# Nanobody design against a Bacillales helix-turn-helix protein

The target was a helix-turn-helix protein from Bacillales.

Target sequence: MKKEQMSDDFGKMLKKLREERGLSLGRLAGLTGISASYLSRLERSQKKSPGFPKLMVLAEALNVEPWTLVGSSLSWDKGETTDLKELLFNHQIQHNGEILSAETKEILLEILEAILNADWSKESLLQELYEIGELINELKET

Starting nanobody, numbered sequentially along the chain: QVQLQESGGGLVQAGGSLRLSCAASGSKYEFRSMGWYRQAPGKQREFVAISRYFEIEYAGSVKGRFTISRDNAKNTVYLQMNSLEPEDTAVYYCNVYRVSKNYWGQGTQVTVSA

Predicted complex (target, then binder):
Amino acid sequence: MKKEQMSDDFGKMLKKLREERGLSLGRLAGLTGISASYLSRLERSQKKSPGFPKLMVLAEALNVEPWTLVGSSLSWDKGETTDLKELLFNHQIQHNGEILSAETKEILLEILEAILNADWSKESLLQELYEIGELINELKET
Amino acid sequence: QVQLQESGGGLVQAGGSLRLSCAASGSKYEFRSMGWYRQAPGKQREFVAISRYFEIEYAGSVKGRFTISRDNAKNTVYLQMNSLEPEDTAVYYCNVYRVSKNYWGQGTQVTVSA
Repeated sequence: MKKEQMSDDFGKMLKKLREERGLSLGRLAGLTGISASYLSRLERSQKKSPGFPKLMVLAEALNVEPWTLVGSSLSWDKGETTDLKELLFNHQIQHNGEILSAETKEILLEILEAILNADWSKESLLQELYEIGELINELKET
Repeated sequence: QVQLQESGGGLVQAGGSLRLSCAASGSKYEFRSMGWYRQAPGKQREFVAISRYFEIEYAGSVKGRFTISRDNAKNTVYLQMNSLEPEDTAVYYCNVYRVSKNYWGQGTQVTVSA
């Protein structure tokens, strides 16, 4: 299980964006006025995220909004929106002090999808309830 | 009714490649797992590969040569089989799982000639 700190996520995003643009560390250093050594240490997560002035020049040089560059350190997307499946499976999640297993997460996802996507018509609700009940039975066996 | 349709089987020379597909219809939901099993003549059905939400597993005999993937929007699972050997000759069955039930396809024949 890999655990990544906020600086690790920033360094990976920085490297990804730089390489997508065909920029060497030296070229990015020239564009930003930040030393290639410092940039290298940021990308390897040997430095914490840069202060605001350095963040702004990096974002400008990479032609992205500053929040794109830091959003990966706080979440996988801009802002605070996360896909339900990604939330469940890309994080360790605890409930009452217990870490949820992969199996438990799978069952919970199916329960949530059954609820969220239920037609809840006269024709469907009994089968939908039965399926949710079977999923609860599975959950209790984990 | 969940129905499974496998495709992509056939005859191929040793060292060749095939890509199997299995499309599931009759469910508006994704499956917890989608996978492949195979059965050679006179042998029991054996596990090949499985894709879950969180992990992918392979049988040791195919690891490194076969790759499983899925397209959840189409409820379809794929098996890319590279570096095929005569020992891979079997009927390949698609399997999907949801809500305490396993569903099986009818199978597609894969034959690898020397």

All structures and outcomes below were computed from models of the interface, and none was measured.

## 1. p.Tyr97Trp/p.Ser100Ile

The CDR3 replacements p.Tyr97Trp/p.Ser100Ile scored far below the starting design, which remained the baseline. The nanobody's Tyr97 and Ser100 had both hydrogen-bonded to target Glu138, and the variant could not be placed reliably on the target. Each replacement removed a hydroxyl and added bulk, plausibly a poor match for a carboxylate, but this variant could not separate their effects.

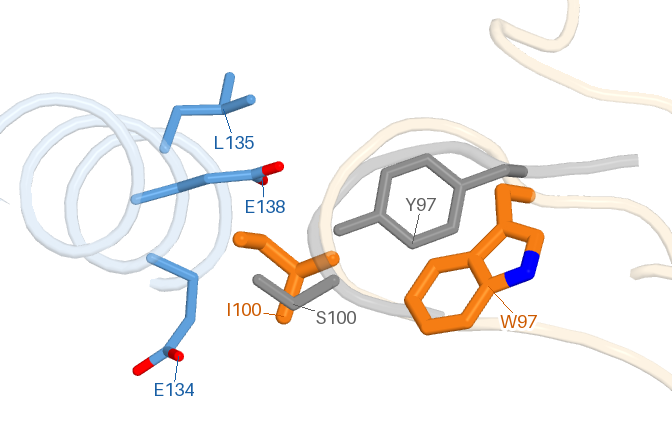
The p.Tyr97Trp/p.Ser100Ile site near target Glu134, Leu135 and Glu138, with old side chains in gray, new ones in orange and target residues in blue. Here and below, any dashes link polar atoms that lie close in one sampled model; the description keeps to bonds found in a majority of the models.

## 2. p.Phe54Ser/p.Glu55Gly

With p.Phe54Ser/p.Glu55Gly in CDR2, predicted affinity increased, and the variant became the baseline. Phe54 had rested against target Phe89, whereas Ser54 hydrogen-bonded to target Glu106 through both side chain and backbone. Position 55 had no persistent contact before or after, although removing a negative charge may have suited this acidic surface. Neither replacement could be credited alone.

Elsewhere, the nanobody's Tyr29 gained a hydrogen bond and packing with target Glu110, and its Arg32 shifted its packing from target Glu110 to Ile107. Its Lys28 lost a hydrogen bond to the backbone of target Asn117, and its Tyr53 lost packing against target Glu106.

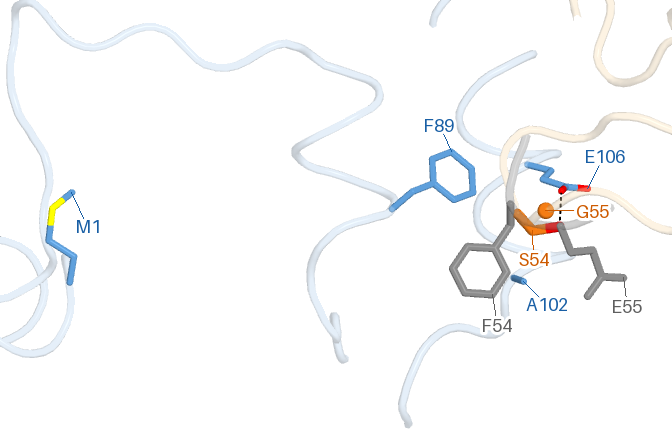
The p.Phe54Ser/p.Glu55Gly site with target Phe89, Ala102 and Glu106.

## 3. p.Arg98Glu

The calculation strongly disfavored p.Arg98Glu in CDR3, and it was dropped. Arg98 had formed a salt bridge with target Glu131; after the replacement, the model found no dependable binding arrangement. Reversing the charge probably turned an attraction into repulsion between carboxylates.

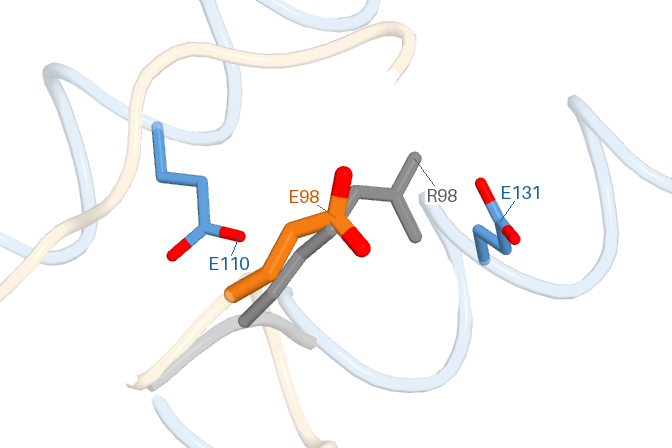
The p.Arg98Glu variant laid onto the baseline's pose, with target Glu110 and Glu131.

## 4. p.Tyr29Leu

In CDR1, p.Tyr29Leu ranked lower than the baseline and was not kept. Tyr29 had lain against target Glu110, Glu113 and Ala114, with a hydrogen bond to Glu110. Leu29 kept the Ala114 contact and touched target Asn117, but lost the glutamates. A shorter, purely aliphatic side chain apparently could not replace the ring and its hydroxyl.

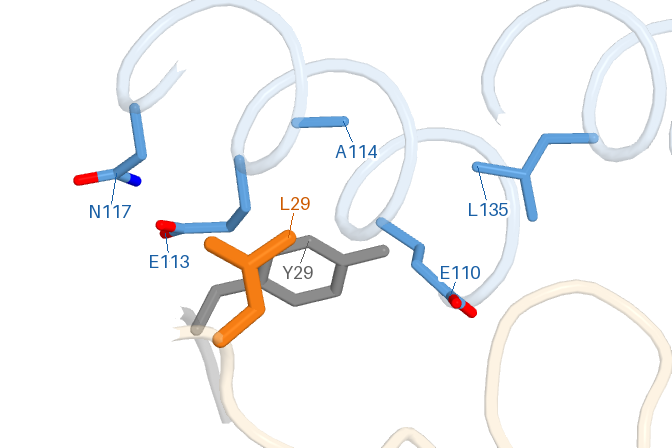
The p.Tyr29Leu site with target Glu110, Glu113, Ala114 and Asn117.

## 5. p.Arg32Lys

The CDR1 replacement p.Arg32Lys was expected to hurt binding badly, so arginine stayed. Arg32 had formed salt bridges with target Glu110 and Glu138 while touching Glu106 and Ile107. Lys32 lay against Glu106 and Glu110 without those bridges. The nanobody's Tyr29 also lost target Glu110, and its Glu30 came near the like-charged target Glu113; new contacts from its Lys28 did not compensate.

Positive charge alone was evidently insufficient. Arginine's broad guanidinium group can engage carboxylates in several directions, which probably mattered here.

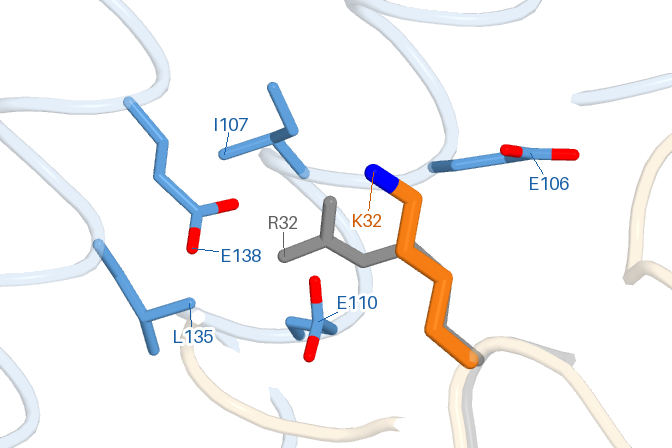
The p.Arg32Lys site with target Glu106, Ile107, Glu110 and Glu138.

## 6. p.Ser54Lys

Predicted affinity decreased with p.Ser54Lys in CDR2, and the baseline stood. The hydrogen bonds from Ser54 to target Glu106 disappeared, and Lys54 instead leaned on target Ala102. The nanobody's Tyr29 and Arg32 lost contact with target Glu110 and Ile107, respectively, while its Lys28 gained a salt bridge to target Glu128. A short hydroxyl side chain seemed to suit Glu106 better than a long cationic one.

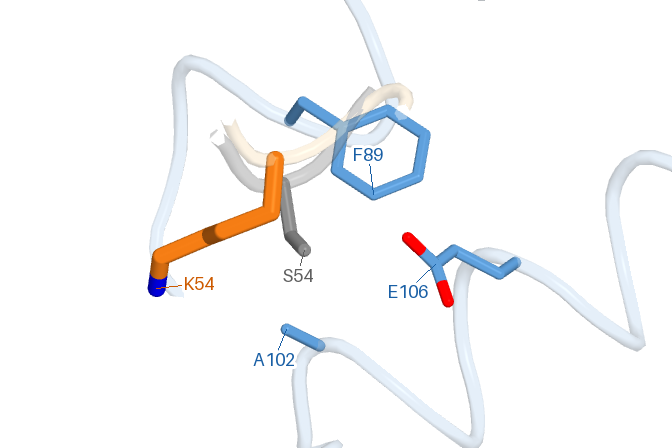
The p.Ser54Lys site with target Phe89, Ala102 and Glu106.

## 7. p.Lys28Gln

The calculation favored p.Lys28Gln in CDR1, which was carried into the baseline. A salt bridge from Lys28 to target Asp119 gave way to a hydrogen bond from Gln28 to the same residue. An exposed salt bridge can contribute little because its charges are already well solvated, but the contacts alone did not explain the gain.

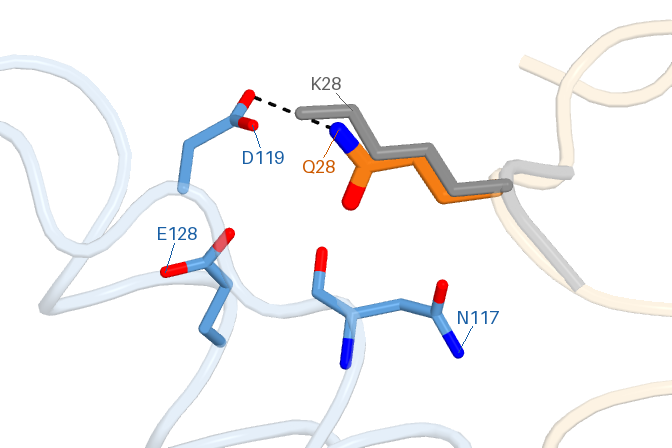
The p.Lys28Gln site with target Asn117, Asp119 and Glu128.

## 8. p.Ser100Thr

In CDR3, p.Ser100Thr scored above the baseline and was adopted. Ser100 had hydrogen-bonded to target Glu138, whereas Thr100 made a packing contact with it. Across the interface, the nanobody's Tyr29 gained contact with target Asn117, its Arg32 with target Glu110, and its Tyr53 a backbone hydrogen bond to target Glu106. Its Arg52 lost packing against Glu106. The added methyl group may have settled the loops more closely onto the target, outweighing the lost hydrogen bond.

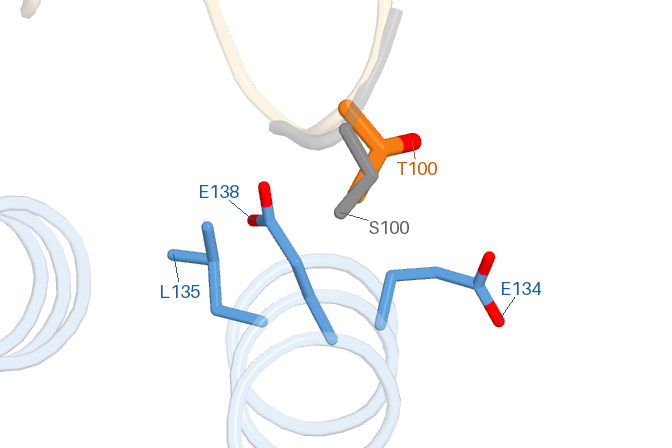
The p.Ser100Thr site with target Glu134, Leu135 and Glu138.

## 9. p.Tyr97Trp

On its own, p.Tyr97Trp in CDR3 ranked far lower than the baseline and was discarded. Tyr97 had hydrogen-bonded to target Glu138, and tryptophan left the position of the nanobody uncertain. The indole can donate a hydrogen bond, but probably not from where the tyrosine hydroxyl sat. This replacement could therefore have accounted for the outcome of variant 1, leaving the effect of Ile100 unknown.

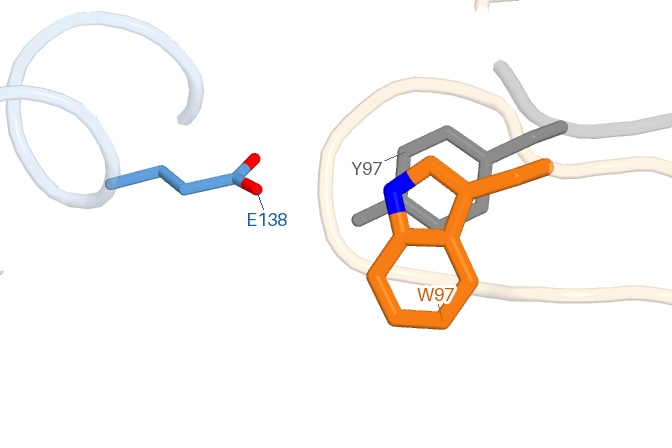
The p.Tyr97Trp site with target Glu138.

## 10. p.Arg52Ser/p.Tyr53Gly

Predicted affinity fell steeply with the CDR2 pair p.Arg52Ser/p.Tyr53Gly, and neither was retained. Arg52 had only grazed target Glu106. Tyr53 had covered target Phe89, Glu106, Leu109 and Glu110, with a backbone hydrogen bond to Glu106. No trustworthy complex emerged for the variant. Losing the ring from this partly hydrophobic patch seemed the likelier cause, although the replacements were not tested separately.

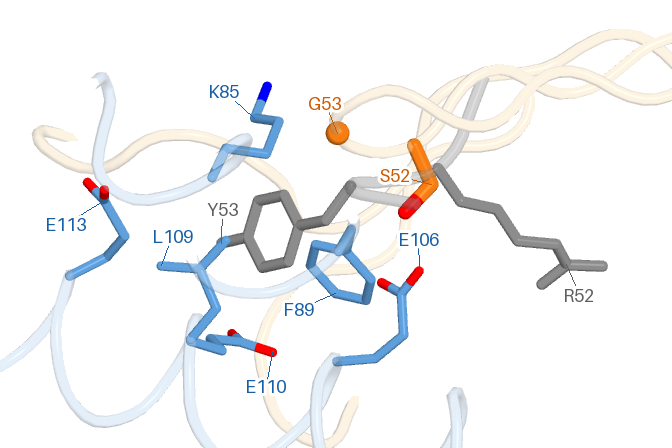
The p.Arg52Ser/p.Tyr53Gly variant laid onto the baseline's pose, with target Phe89, Glu106, Leu109 and Glu110.

## 11. p.Val99Tyr

The CDR3 replacement p.Val99Tyr was heavily disfavored by the calculation, and valine stayed. Val99 had sat against target Glu131 while its backbone hydrogen-bonded to target Glu110. With tyrosine, the model could not settle on a binding mode. Because the backbone lay so close to the target, there may have been no room for a large ring.

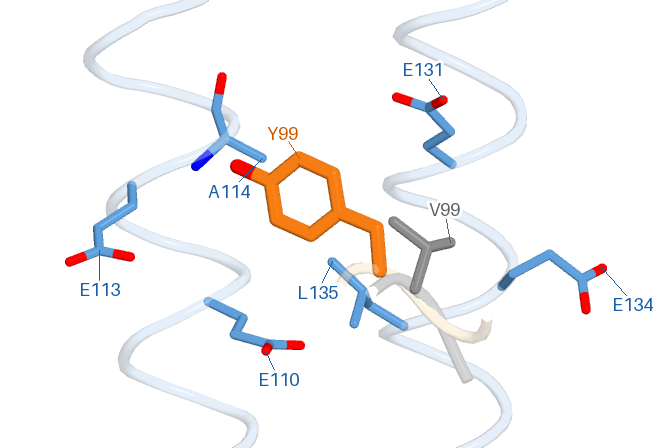
The p.Val99Tyr site with target Glu110, Glu131, Glu134 and Leu135.

## 12. p.Tyr97Lys

With p.Tyr97Lys in CDR3, the variant scored well below the baseline and was set aside. Lysine could in principle have turned the hydrogen bond between Tyr97 and target Glu138 into a salt bridge, but no reliable complex was predicted. Together with the tryptophan result, this suggested that the position depended on tyrosine's shape and hydroxyl placement.

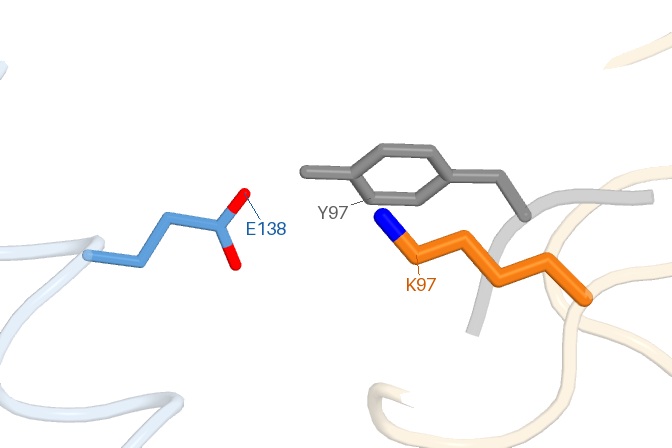
The p.Tyr97Lys site with target Glu138.

## 13. p.Tyr29His

A large decrease in predicted affinity followed p.Tyr29His in CDR1, leaving the baseline unchanged. Tyr29 had hydrogen-bonded to target Glu110 and spread across Glu110, Glu113, Ala114 and Asn117. His29 held no lasting contact, and the neighboring Gln28 lost its hydrogen bond to target Asp119. Histidine, like leucine, was probably too short to span this stretch of helix, and its greater polarity may have cost it the packing that leucine kept.

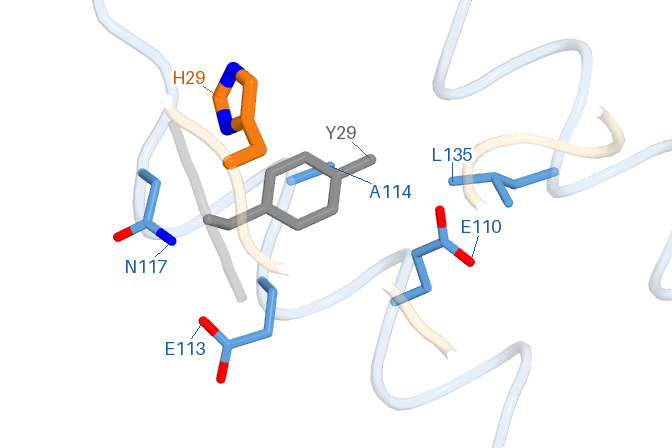
The p.Tyr29His site with target Glu110, Glu113, Ala114 and Asn117.

## 14. p.Glu30Gln/p.Arg98Tyr

Combining replacements in CDR1 and CDR3, p.Glu30Gln/p.Arg98Tyr was expected to hurt binding severely and was not taken forward. The nanobody's Glu30 had formed a salt bridge with target Lys85, and its Arg98 with target Glu131. With both positions neutral, the model gave no credible placement. Losing these charge pairs was a plausible cause, though their separate shares were unknown.

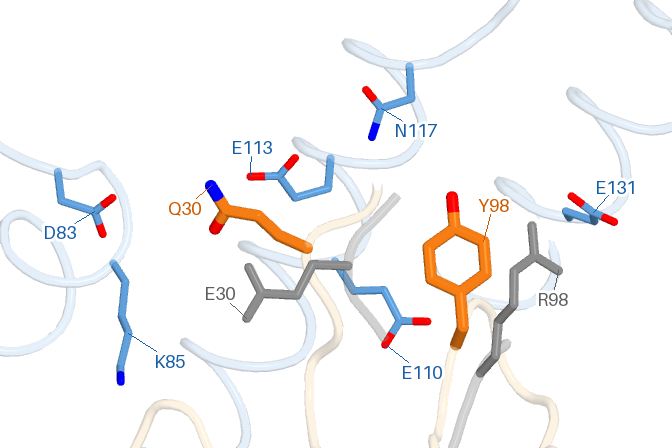
The p.Glu30Gln/p.Arg98Tyr sites with target Lys85, Glu113 and Glu131.

## 15. p.Gln28Glu/p.Arg52Ser

The CDR1 and CDR2 pair p.Gln28Glu/p.Arg52Ser ranked much lower than the baseline, which was kept. Gln28 had hydrogen-bonded to target Asp119, whereas Glu28 merely brushed target Asn117. Ser52 turned a marginal contact with target Glu106 into a hydrogen bond, and the nanobody's Ser54 gained packing there, but its Tyr53 lost the backbone hydrogen bond.

Repulsion between Glu28 and Asp119 was a reasonable suspect. However, both replacements made the nanobody more negative against an acidic surface, and either could have contributed.

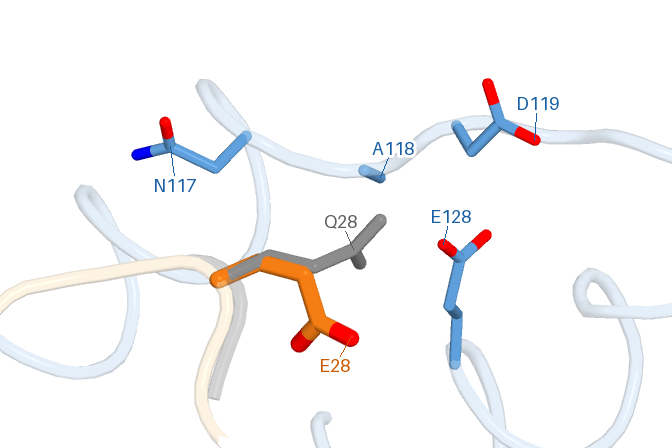
The p.Gln28Glu site with target Asn117, Asp119 and Glu128.

## 16. p.Arg32Trp/p.Tyr53Arg

The calculation weighed heavily against p.Arg32Trp/p.Tyr53Arg, in CDR1 and CDR2, and both were dropped. Arg32 had bridged target Glu110 and Glu138, and Tyr53 had covered the patch around target Phe89 and Leu109. The variant's binding position could not be established. It put an uncharged ring where carboxylates had been paired and a charge against hydrophobic residues, so either mismatch might have been responsible.

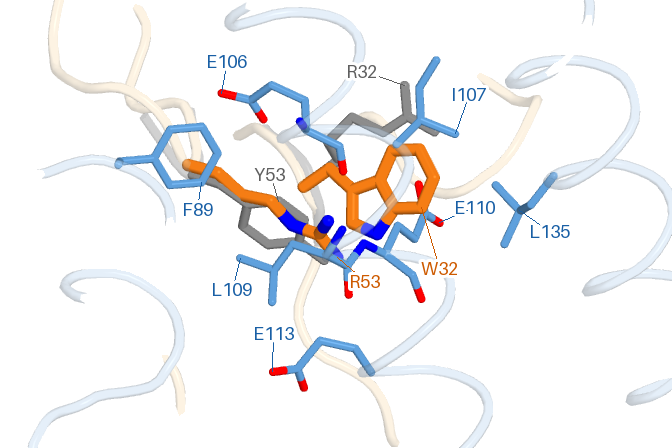
The p.Arg32Trp/p.Tyr53Arg variant laid onto the baseline's pose, with target Phe89, Ile107, Leu109 and Glu110.

## 17. p.Gln28Lys/p.Glu30Arg

In CDR1, p.Gln28Lys/p.Glu30Arg scored far below the baseline and was not adopted. Lys28 replaced the hydrogen bond to target Asp119 with a salt bridge and also bonded to the backbone of target Asn117. Arg30 gave up the salt bridge to target Lys85 and only skimmed target Glu113. Between them, Tyr29 lost target Glu110 and Glu113, and added packing by the nanobody's Ser54 and Val99 did not compensate.

Lysine had already ranked lower than glutamine at position 28, so the charge reversal near Lys85 probably explained only part of the decrease.

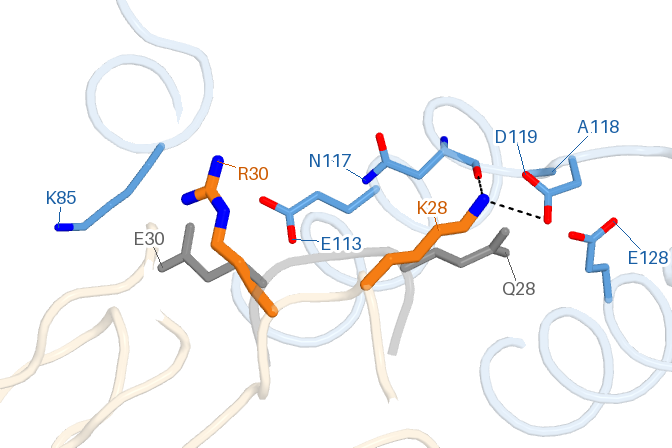
The p.Gln28Lys/p.Glu30Arg sites with target Lys85, Glu113, Asn117 and Asp119.

## The resulting design and what the target favored

The best design was variant 8, carrying p.Lys28Gln/p.Phe54Ser/p.Glu55Gly/p.Ser100Thr. It scored far above the starting nanobody, and its interface was predicted with confidence.

Final sequence: QVQLQESGGGLVQAGGSLRLSCAASGSQYEFRSMGWYRQAPGKQREFVAISRYSGIEYAGSVKGRFTISRDNAKNTVYLQMNSLEPEDTAVYYCNVYRVTKNYWGQGTQVTVSA

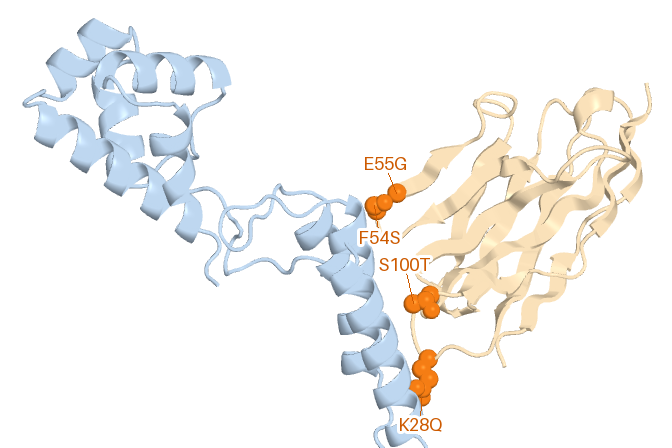
The whole final complex, with the target in pale blue, the nanobody in pale orange and side chains that differ from the start as orange spheres.

On this largely helical, glutamate-rich surface, the predictions favored precisely placed hydrogen-bond donors and charges. The nanobody's clearest requirements were Arg32 bridging target Glu110 and Glu138, Tyr29 lying along the helix from target Glu110 to Asn117, Tyr97 reaching target Glu138, and Arg98 pairing with target Glu131. Nanobody Tyr53, over target Phe89 and Leu109, and Glu30, against target Lys85, also appeared important, though each was replaced only in combination.

Around that core, the predictions favored neutral side chains of modest size on the nanobody: Gln28 at target Asp119, Ser54 (introduced with Gly55) at target Glu106, Val99 at target Glu131 and Thr100 at target Glu138. They disfavored shorter side chains at position 29, bulkier rings at 97 and 99, and acidic replacements facing target carboxylates. They also argued against relying on positive charge alone, since lysine ranked lower than the retained residue at positions 28, 32, 54 and 97.